Q: At the heart of this site is a glycine, in a short loop between two helices, with no side chain to shield its backbone. What protein is it in, and what faces it?

A: The target is an HTH domain-containing protein from Clostridium, and the binder is an antibody Fv. However plausible they look, all structures and binding effects here are computed, not measured.

Q: The target sequence is: MGRFLLTREDIEKLEKNKYVAKASETTITYTFEFKRLFIDEYIAGKPARKIFAENGFDIAMIGIKRVEESAARWEKAYDKGGILALDKATRTPRYRNVNR

The starting binder is: VH: EVKLEESGGGLVQPGGSMKLSCVASGFTLINKPMNWVRQSPEKGLEWVAEIKNSEHRGGTHYAESVKGRFTISRDDSKSSVYLQMNNLRPEDTGIYYCTRRRDSTLAYWGQGTLVTVSA VL: DIVLTQSPASLAVSLGQRATISCRASESLLEYGQYALNWFQQKPGQPPKLLIYSGSHLESGVPARFSGSGSGTDFSLNIHPMEEDDIAMYFCQQDLDFPWTFGGGTKLEIK

Folding the sequences together gives this model.
Amino acid sequence: MGRFLLTREDIEKLEKNKYVAKASETTITYTFEFKRLFIDEYIAGKPARKIFAENGFDIAMIGIKRVEESAARWEKAYDKGGILALDKATRTPRYRNVNR
Amino acid sequence: EVKLEESGGGLVQPGGSMKLSCVASGFTLINKPMNWVRQSPEKGLEWVAEIKNSEHRGGTHYAESVKGRFTISRDDSKSSVYLQMNNLRPEDTGIYYCTRRRDSTLAYWGQGTLVTVSA
Amino acid sequence: DIVLTQSPASLAVSLGQRATISCRASESLLEYGQYALNWFQQKPGQPPKLLIYSGSHLESGVPARFSGSGSGTDFSLNIHPMEEDDIAMYFCQQDLDFPWTFGGGTKLEIK
Repeated sequence: MGRFLLTREDIEKLEKNKYVAKASETTITYTFEFKRLFIDEYIAGKPARKIFAENGFDIAMIGIKRVEESAARWEKAYDKGGILALDKATRTPRYRNVNR
Repeated sequence: EVKLEESGGGLVQPGGSMKLSCVASGFTLINKPMNWVRQSPEKGLEWVAEIKNSEHRGGTHYAESVKGRFTISRDDSKSSVYLQMNNLRPEDTGIYYCTRRRDSTLAYWGQGTLVTVSA
Repeated sequence: DIVLTQSPASLAVSLGQRATISCRASESLLEYGQYALNWFQQKPGQPPKLLIYSGSHLESGVPARFSGSGSGTDFSLNIHPMEEDDIAMYFCQQDLDFPWTFGGGTKLEIK
């Protein structure tokens, strides 16, 4: 039941994945591109485990709890603020002149 | 709190039609696939149909037993999902539940509405 | 279609004892290290209520006396200790592939 820690070898493997911006013992930071891909397929009904596995993630390594927590967090963000809420790098003040 | 409320059930003769409604609250319906599942003593629980959000590929899916007769639809502005049932048969009799998935799991269910198809 | 066979169809268990309900799938429900098997409780006049998801994960708000186990094609729901509130129908359900299918149900009663 405790937190699932990533080994040095796990981190090295994760950082080779184009959808991983960086990884540490406790945290995986995903790219905006992956979050966008994820939410599109997820709200269409594809299971989170399948989306992660098909995009190069080993569920046994990262743990299903991590997948579930990411899915919940990104879905909640999407529900509140759409696709742009998934990426802090593109976050802008809430003005109406957002590109497109 | 997620709530799903079905309505529109009742008695109908074989060959007839009926439209079920499901009003959703407590979540952002427009972003969610929605489902109908039915239950009868003879067949137990049976998944019937799923509708994806309006912006998504795949659209709708149906159990083989209802293809061509049932149509699932949504009106996100009214927070509602519908099941149009045509050419009804006695074996369509049952309690119809509106359901929503969490991930792939049918975690949220309405109270159901009874449909009776009988001469 | 994936067929789920529940056993027994009916079960009577004394208060405080263990109830065990089995579900067998016609094919493996393993996908990416997870089992696509859920358990539901249904009381008279109520919709099904989710108890266990992904084979063994307890749904929030469900008492710890409920547990799920199994692998591949063979799964079990355990209730220990049995309480009066647990008198209900129980269903397994697979969410591996469309069409989603359910087991035939198990009626659980107090002996």

How are the chains told apart?

A: H: and L: mark the binder's heavy and light chains, each numbered sequentially. Residues without a prefix are the target's.

Q: How does Y to L at position L:53 rate for binding?

A: Harmful, the prediction says. This framework tyrosine only grazes E68, and so does leucine, so the contacts leave the drop unexplained. Losing a hydroxyl near the acid may matter.

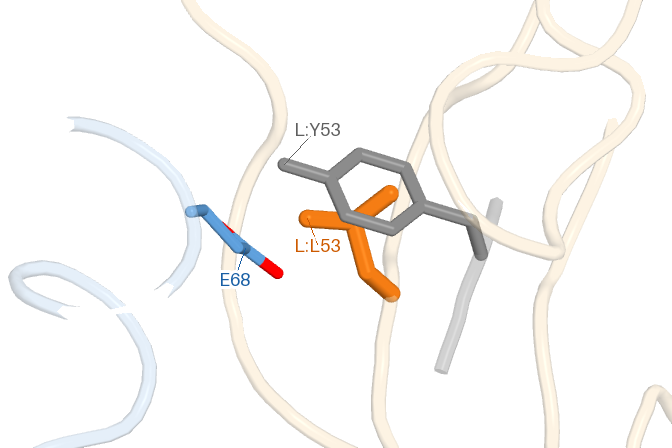
Y to L at L:53 beside E68, with the old side chain gray, the new one orange and target residues blue. Only one of the repeated predictions is pictured each time, with dashes for its possible hydrogen bonds; the text counts only contacts that most of the models share.

Q: Does R to N at position H:101 undermine the current lead?

A: Yes, severely, as modelled. This CDR-H3 arginine lies against the loop glycine, G45, and hydrogen-bonds to its backbone. With asparagine, no reliable binding arrangement emerges. It is probably too short to reach.

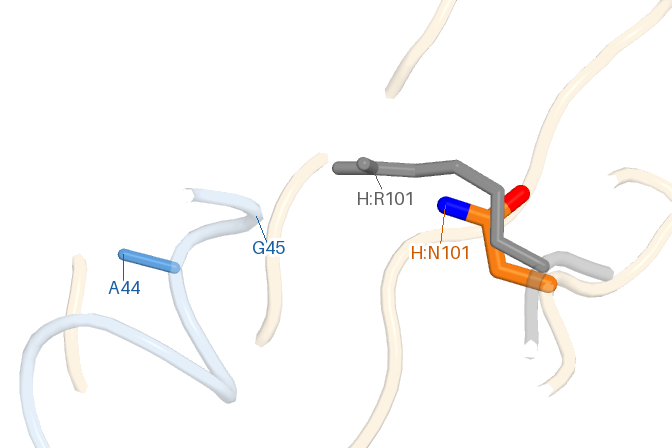
R to N at H:101, overlaid on the earlier design's pose, near A44 and G45.

Q: Is binding gained or reduced with S to E at position H:104?

A: Greatly reduced, in the prediction. The CDR-H3 serine rests against P47, whereas the glutamate variant cannot be placed with confidence. A second negative charge right beside H:D103 may be unwelcome.

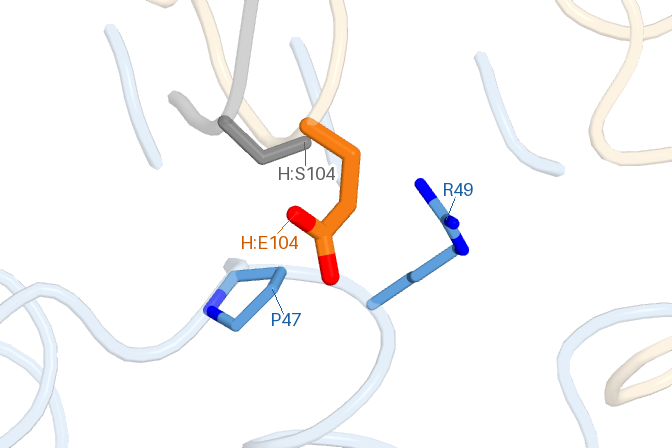
S to E at H:104, with P47 and R49.

Q: Any binding penalty from D to F at position H:103?

A: Yes, a large predicted penalty. This CDR-H3 aspartate nestles among Y42, P47 and A48, hydrogen-bonding to the A48 backbone and, through its own backbone, to Y42. The phenylalanine variant's placement is uncertain. An acid suits the exposed backbone amides at a helix's start, which a phenyl ring cannot satisfy.

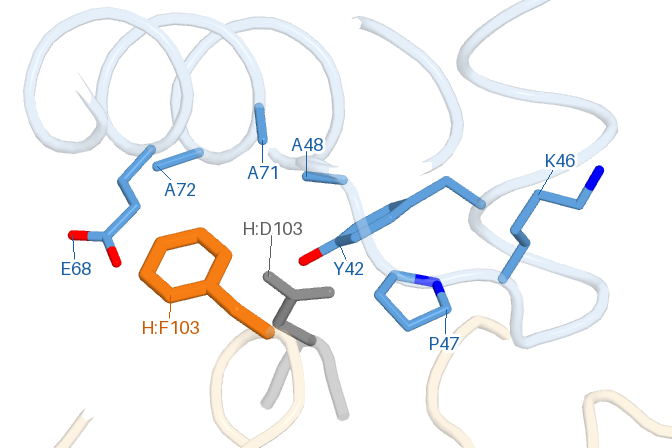
D to F at H:103, among residues including Y42, P47 and A48.

Q: Is the variant with K to R at position H:52 better, worse or a tie?

A: Better, by prediction, and it becomes the current lead. The CDR-H2 lysine touches A44 and hydrogen-bonds to its backbone, while arginine lies against G45 instead. Its flat guanidinium group may cover the bare glycine well. H:N31 also picks up I43 but lets go of Y78 and D79, and H:T28 leaves D79, so the cause is hard to pin down.

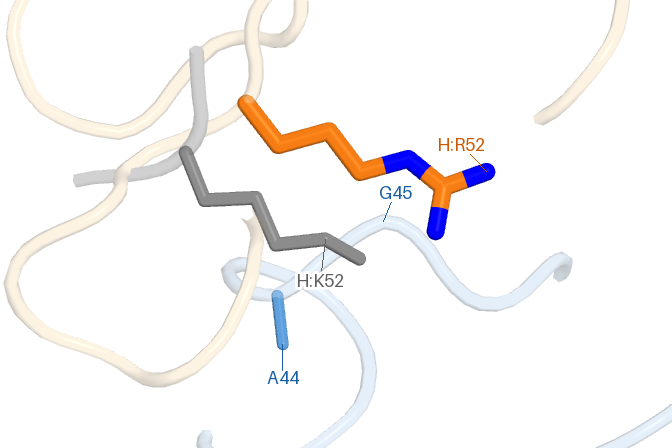
K to R at H:52, with A44 and G45.

Q: How would you rate N to V at position H:31?

A: Very harmful, according to the model. The CDR-H1 asparagine sits against I43, which valine only brushes. H:D103 regains its backbone hydrogen bond to Y42, but that does not compensate. A branched, nonpolar side chain may fit poorly so near the acidic D79.

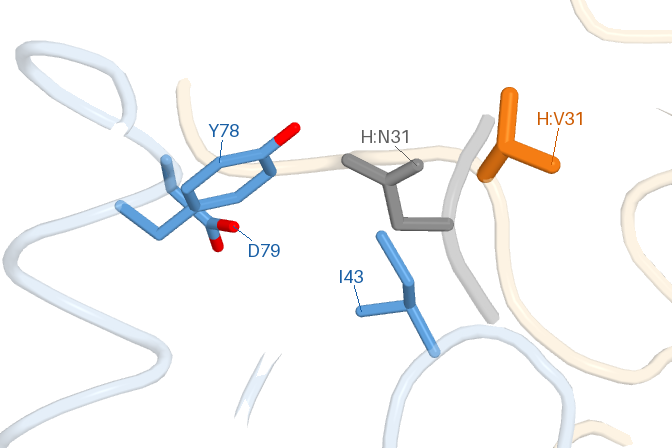
N to V at H:31, with I43, Y78 and D79.

Q: Does D to W at position H:103 undercut what the current lead does well?

A: Yes, predicted binding falls sharply. Aspartate contacts Y42 and P47 and bonds to the A48 backbone, while tryptophan yields no dependable model of the complex. Like phenylalanine, it adds bulk and removes the carboxylate.

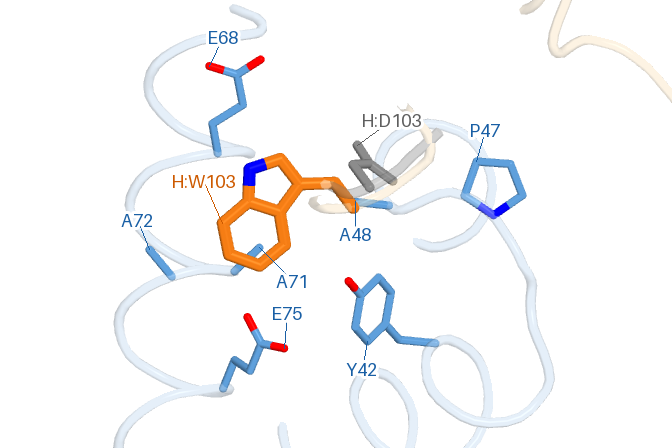
D to W at H:103, among residues including Y42, P47 and A48.

Q: Does binding rise or fall with P to L at position H:33?

A: It is predicted to rise, and this variant takes over as the current lead. The CDR-H1 proline scarcely reaches G45, but leucine settles against it, plausibly filling the space a glycine leaves open. The backbone hydrogen bond from H:D103 to Y42 also returns.

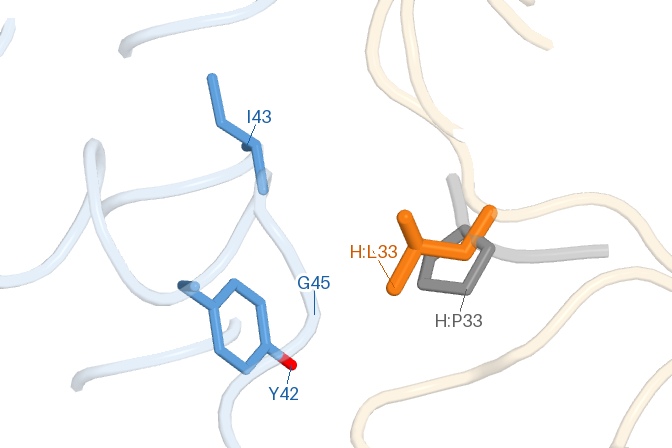
P to L at H:33, with Y42, I43 and G45.

Q: Is there a cost to G to S at position L:33?

A: None is predicted, and no bonus either, so the current lead stays. This CDR-L1 glycine has no lasting contact, and serine just skims A60. H:D103 adds a contact with A48, to little effect. The position seems peripheral.

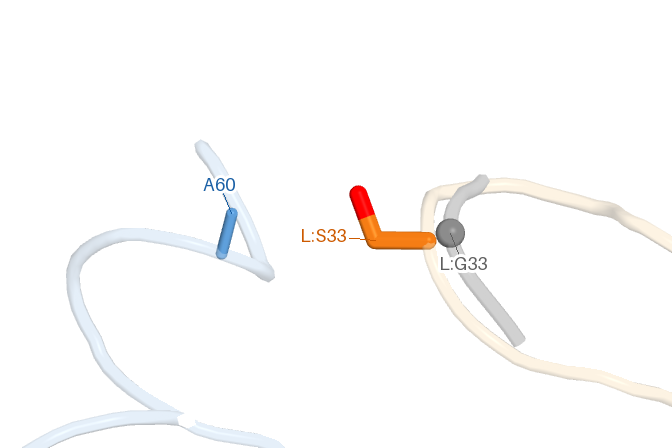
G to S at L:33, near A60.

Q: Better, worse or a tie for K to Y at position H:32?

A: Far worse, as computed. The CDR-H1 lysine forms salt bridges with both E75 and D79. Tyrosine touches both and hydrogen-bonds to E75, but carries no charge. H:T28 gains hydrogen bonds to D79, while H:N31 loses I43. Neutral bonds appear to be poor substitutes for a cation between two acids.

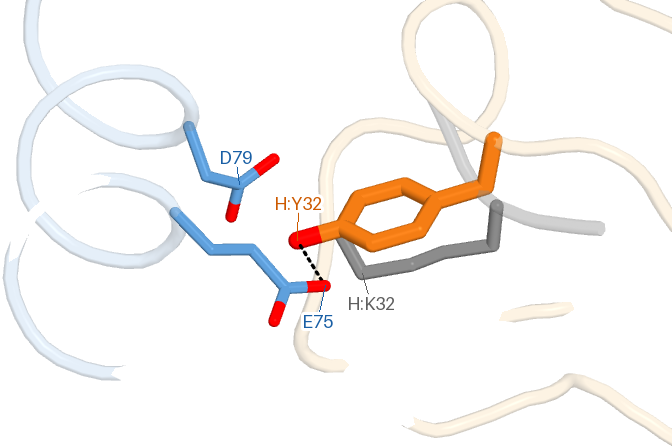
K to Y at H:32, with E75 and D79.

Q: What rating does Q to M at position L:34 get?

A: Neutral, in the model, so it is not kept. In CDR-L1, glutamine and methionine both lean on R49 and I64. Their similar length probably matters more here than polarity.

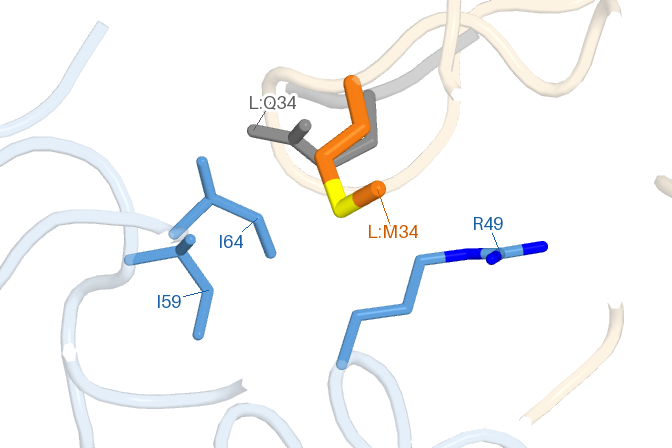
Q to M at L:34, with R49, I59 and I64.

Q: Does S to I at position H:104 weaken the current lead?

A: No, it is predicted to keep pace, and serine stays. Both residues make only glancing contact with P47 and R49, though H:R101 now rests on G45. Since isoleucine is tolerated, glutamate's trouble probably comes from charge or length rather than from losing the hydroxyl.

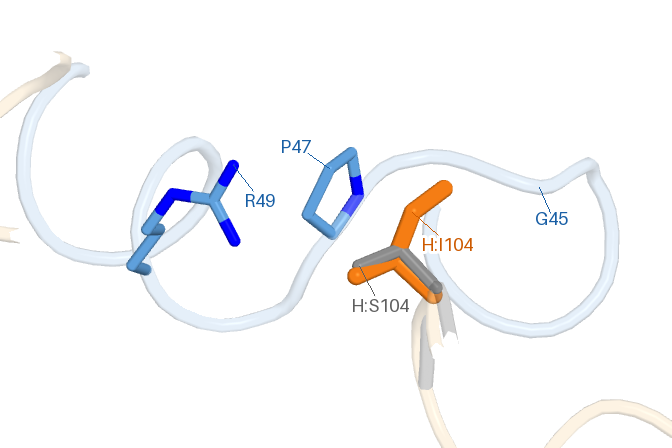
S to I at H:104, with G45, P47 and R49.

Q: Is binding gained or reduced with L to Y at position L:96?

A: Neither; the prediction is about unchanged, and leucine remains. Either side chain at this CDR-L3 position is only just within reach of R49. The L:D95 backbone gains a hydrogen bond to R49 and H:H56 meets A44, while L:Q34 loses R49. These shifts may cancel.

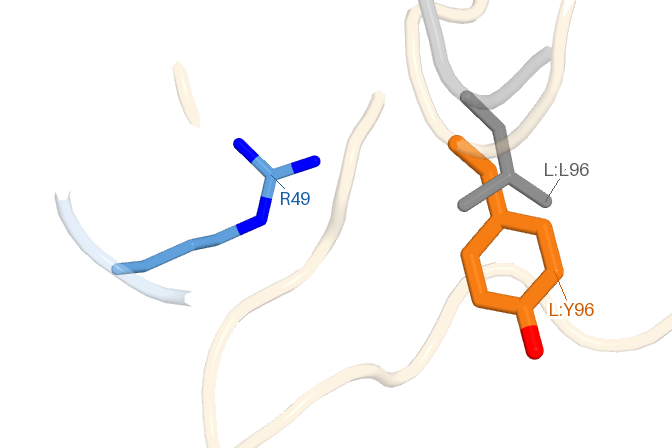
L to Y at L:96, beside R49.

Q: Any penalty from D to L at position H:103?

A: Yes, a heavy one is predicted. Aspartate's links to Y42 and the A48 backbone give way to a complex that cannot be modelled with confidence. Leucine is much nearer aspartate's size than the aromatics are, which points to the missing carboxylate as the shared problem.

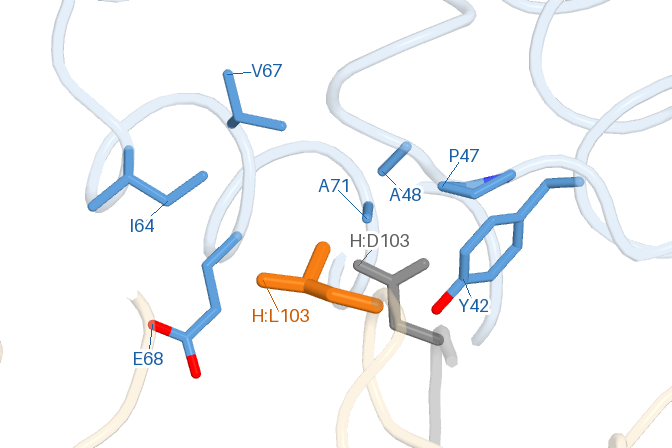
D to L at H:103, among residues including Y42, P47 and A48.

Q: Which tag fits T to V at position H:28: better, worse or tie?

A: Better, the model indicates, making it the current lead. The CDR-H1 threonine has no persistent contact by now, whereas the similarly shaped valine sits against D79. H:H56 also gains contacts with D40 and A44, including a hydrogen bond to the D40 backbone. Valine has no chemical attraction to an acid, so the benefit may come from a subtle reseating of the binder.

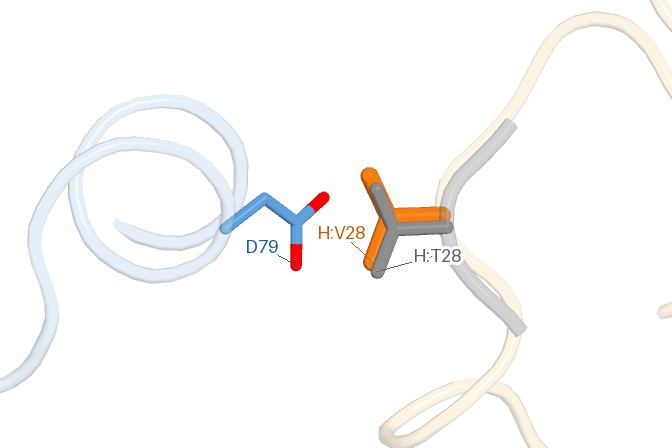
T to V at H:28, beside D79.

Q: Which design is best overall?

A: That one, combining K to R at H:52, P to L at H:33 and T to V at H:28. It is predicted to bind far better than the start, with a confidently modelled interface.

Its sequence is: VH: EVKLEESGGGLVQPGGSMKLSCVASGFVLINKLMNWVRQSPEKGLEWVAEIRNSEHRGGTHYAESVKGRFTISRDDSKSSVYLQMNNLRPEDTGIYYCTRRRDSTLAYWGQGTLVTVSA VL: DIVLTQSPASLAVSLGQRATISCRASESLLEYGQYALNWFQQKPGQPPKLLIYSGSHLESGVPARFSGSGSGTDFSLNIHPMEEDDIAMYFCQQDLDFPWTFGGGTKLEIK

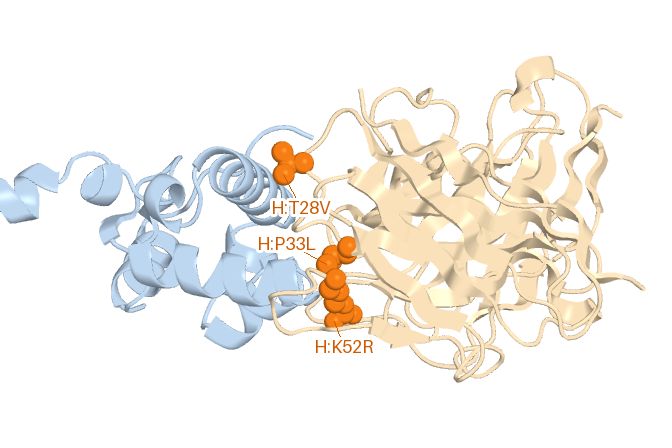
The final complex, with the target pale blue, the binder pale orange and side chains that differ from the start as orange spheres.

Q: What does this target want from a binder?

A: The predictions favor covering the G45 loop and its exposed backbone: arginine at H:101 and H:52, leucine at H:33, and aspartate at H:103 to meet the A48 backbone. They also favor lysine at H:32 between E75 and D79, asparagine at H:31 against I43, valine at H:28, and tyrosine at L:53, which hydrogen-bonds to K65 and E68 in the final model.

That model also has H:H56 bonding to D40, H:R57 pairing with D40 and E41, and L:E31 pairing with R49, though no variant tests them. L:33, L:34 and L:96 each tolerate the replacement tried, and H:104 accepts serine or isoleucine.

The predictions argue against hydrophobic side chains at H:103, a short one at H:101, an acid at H:104, valine at H:31, leucine at L:53, and giving up the positive charge at H:32.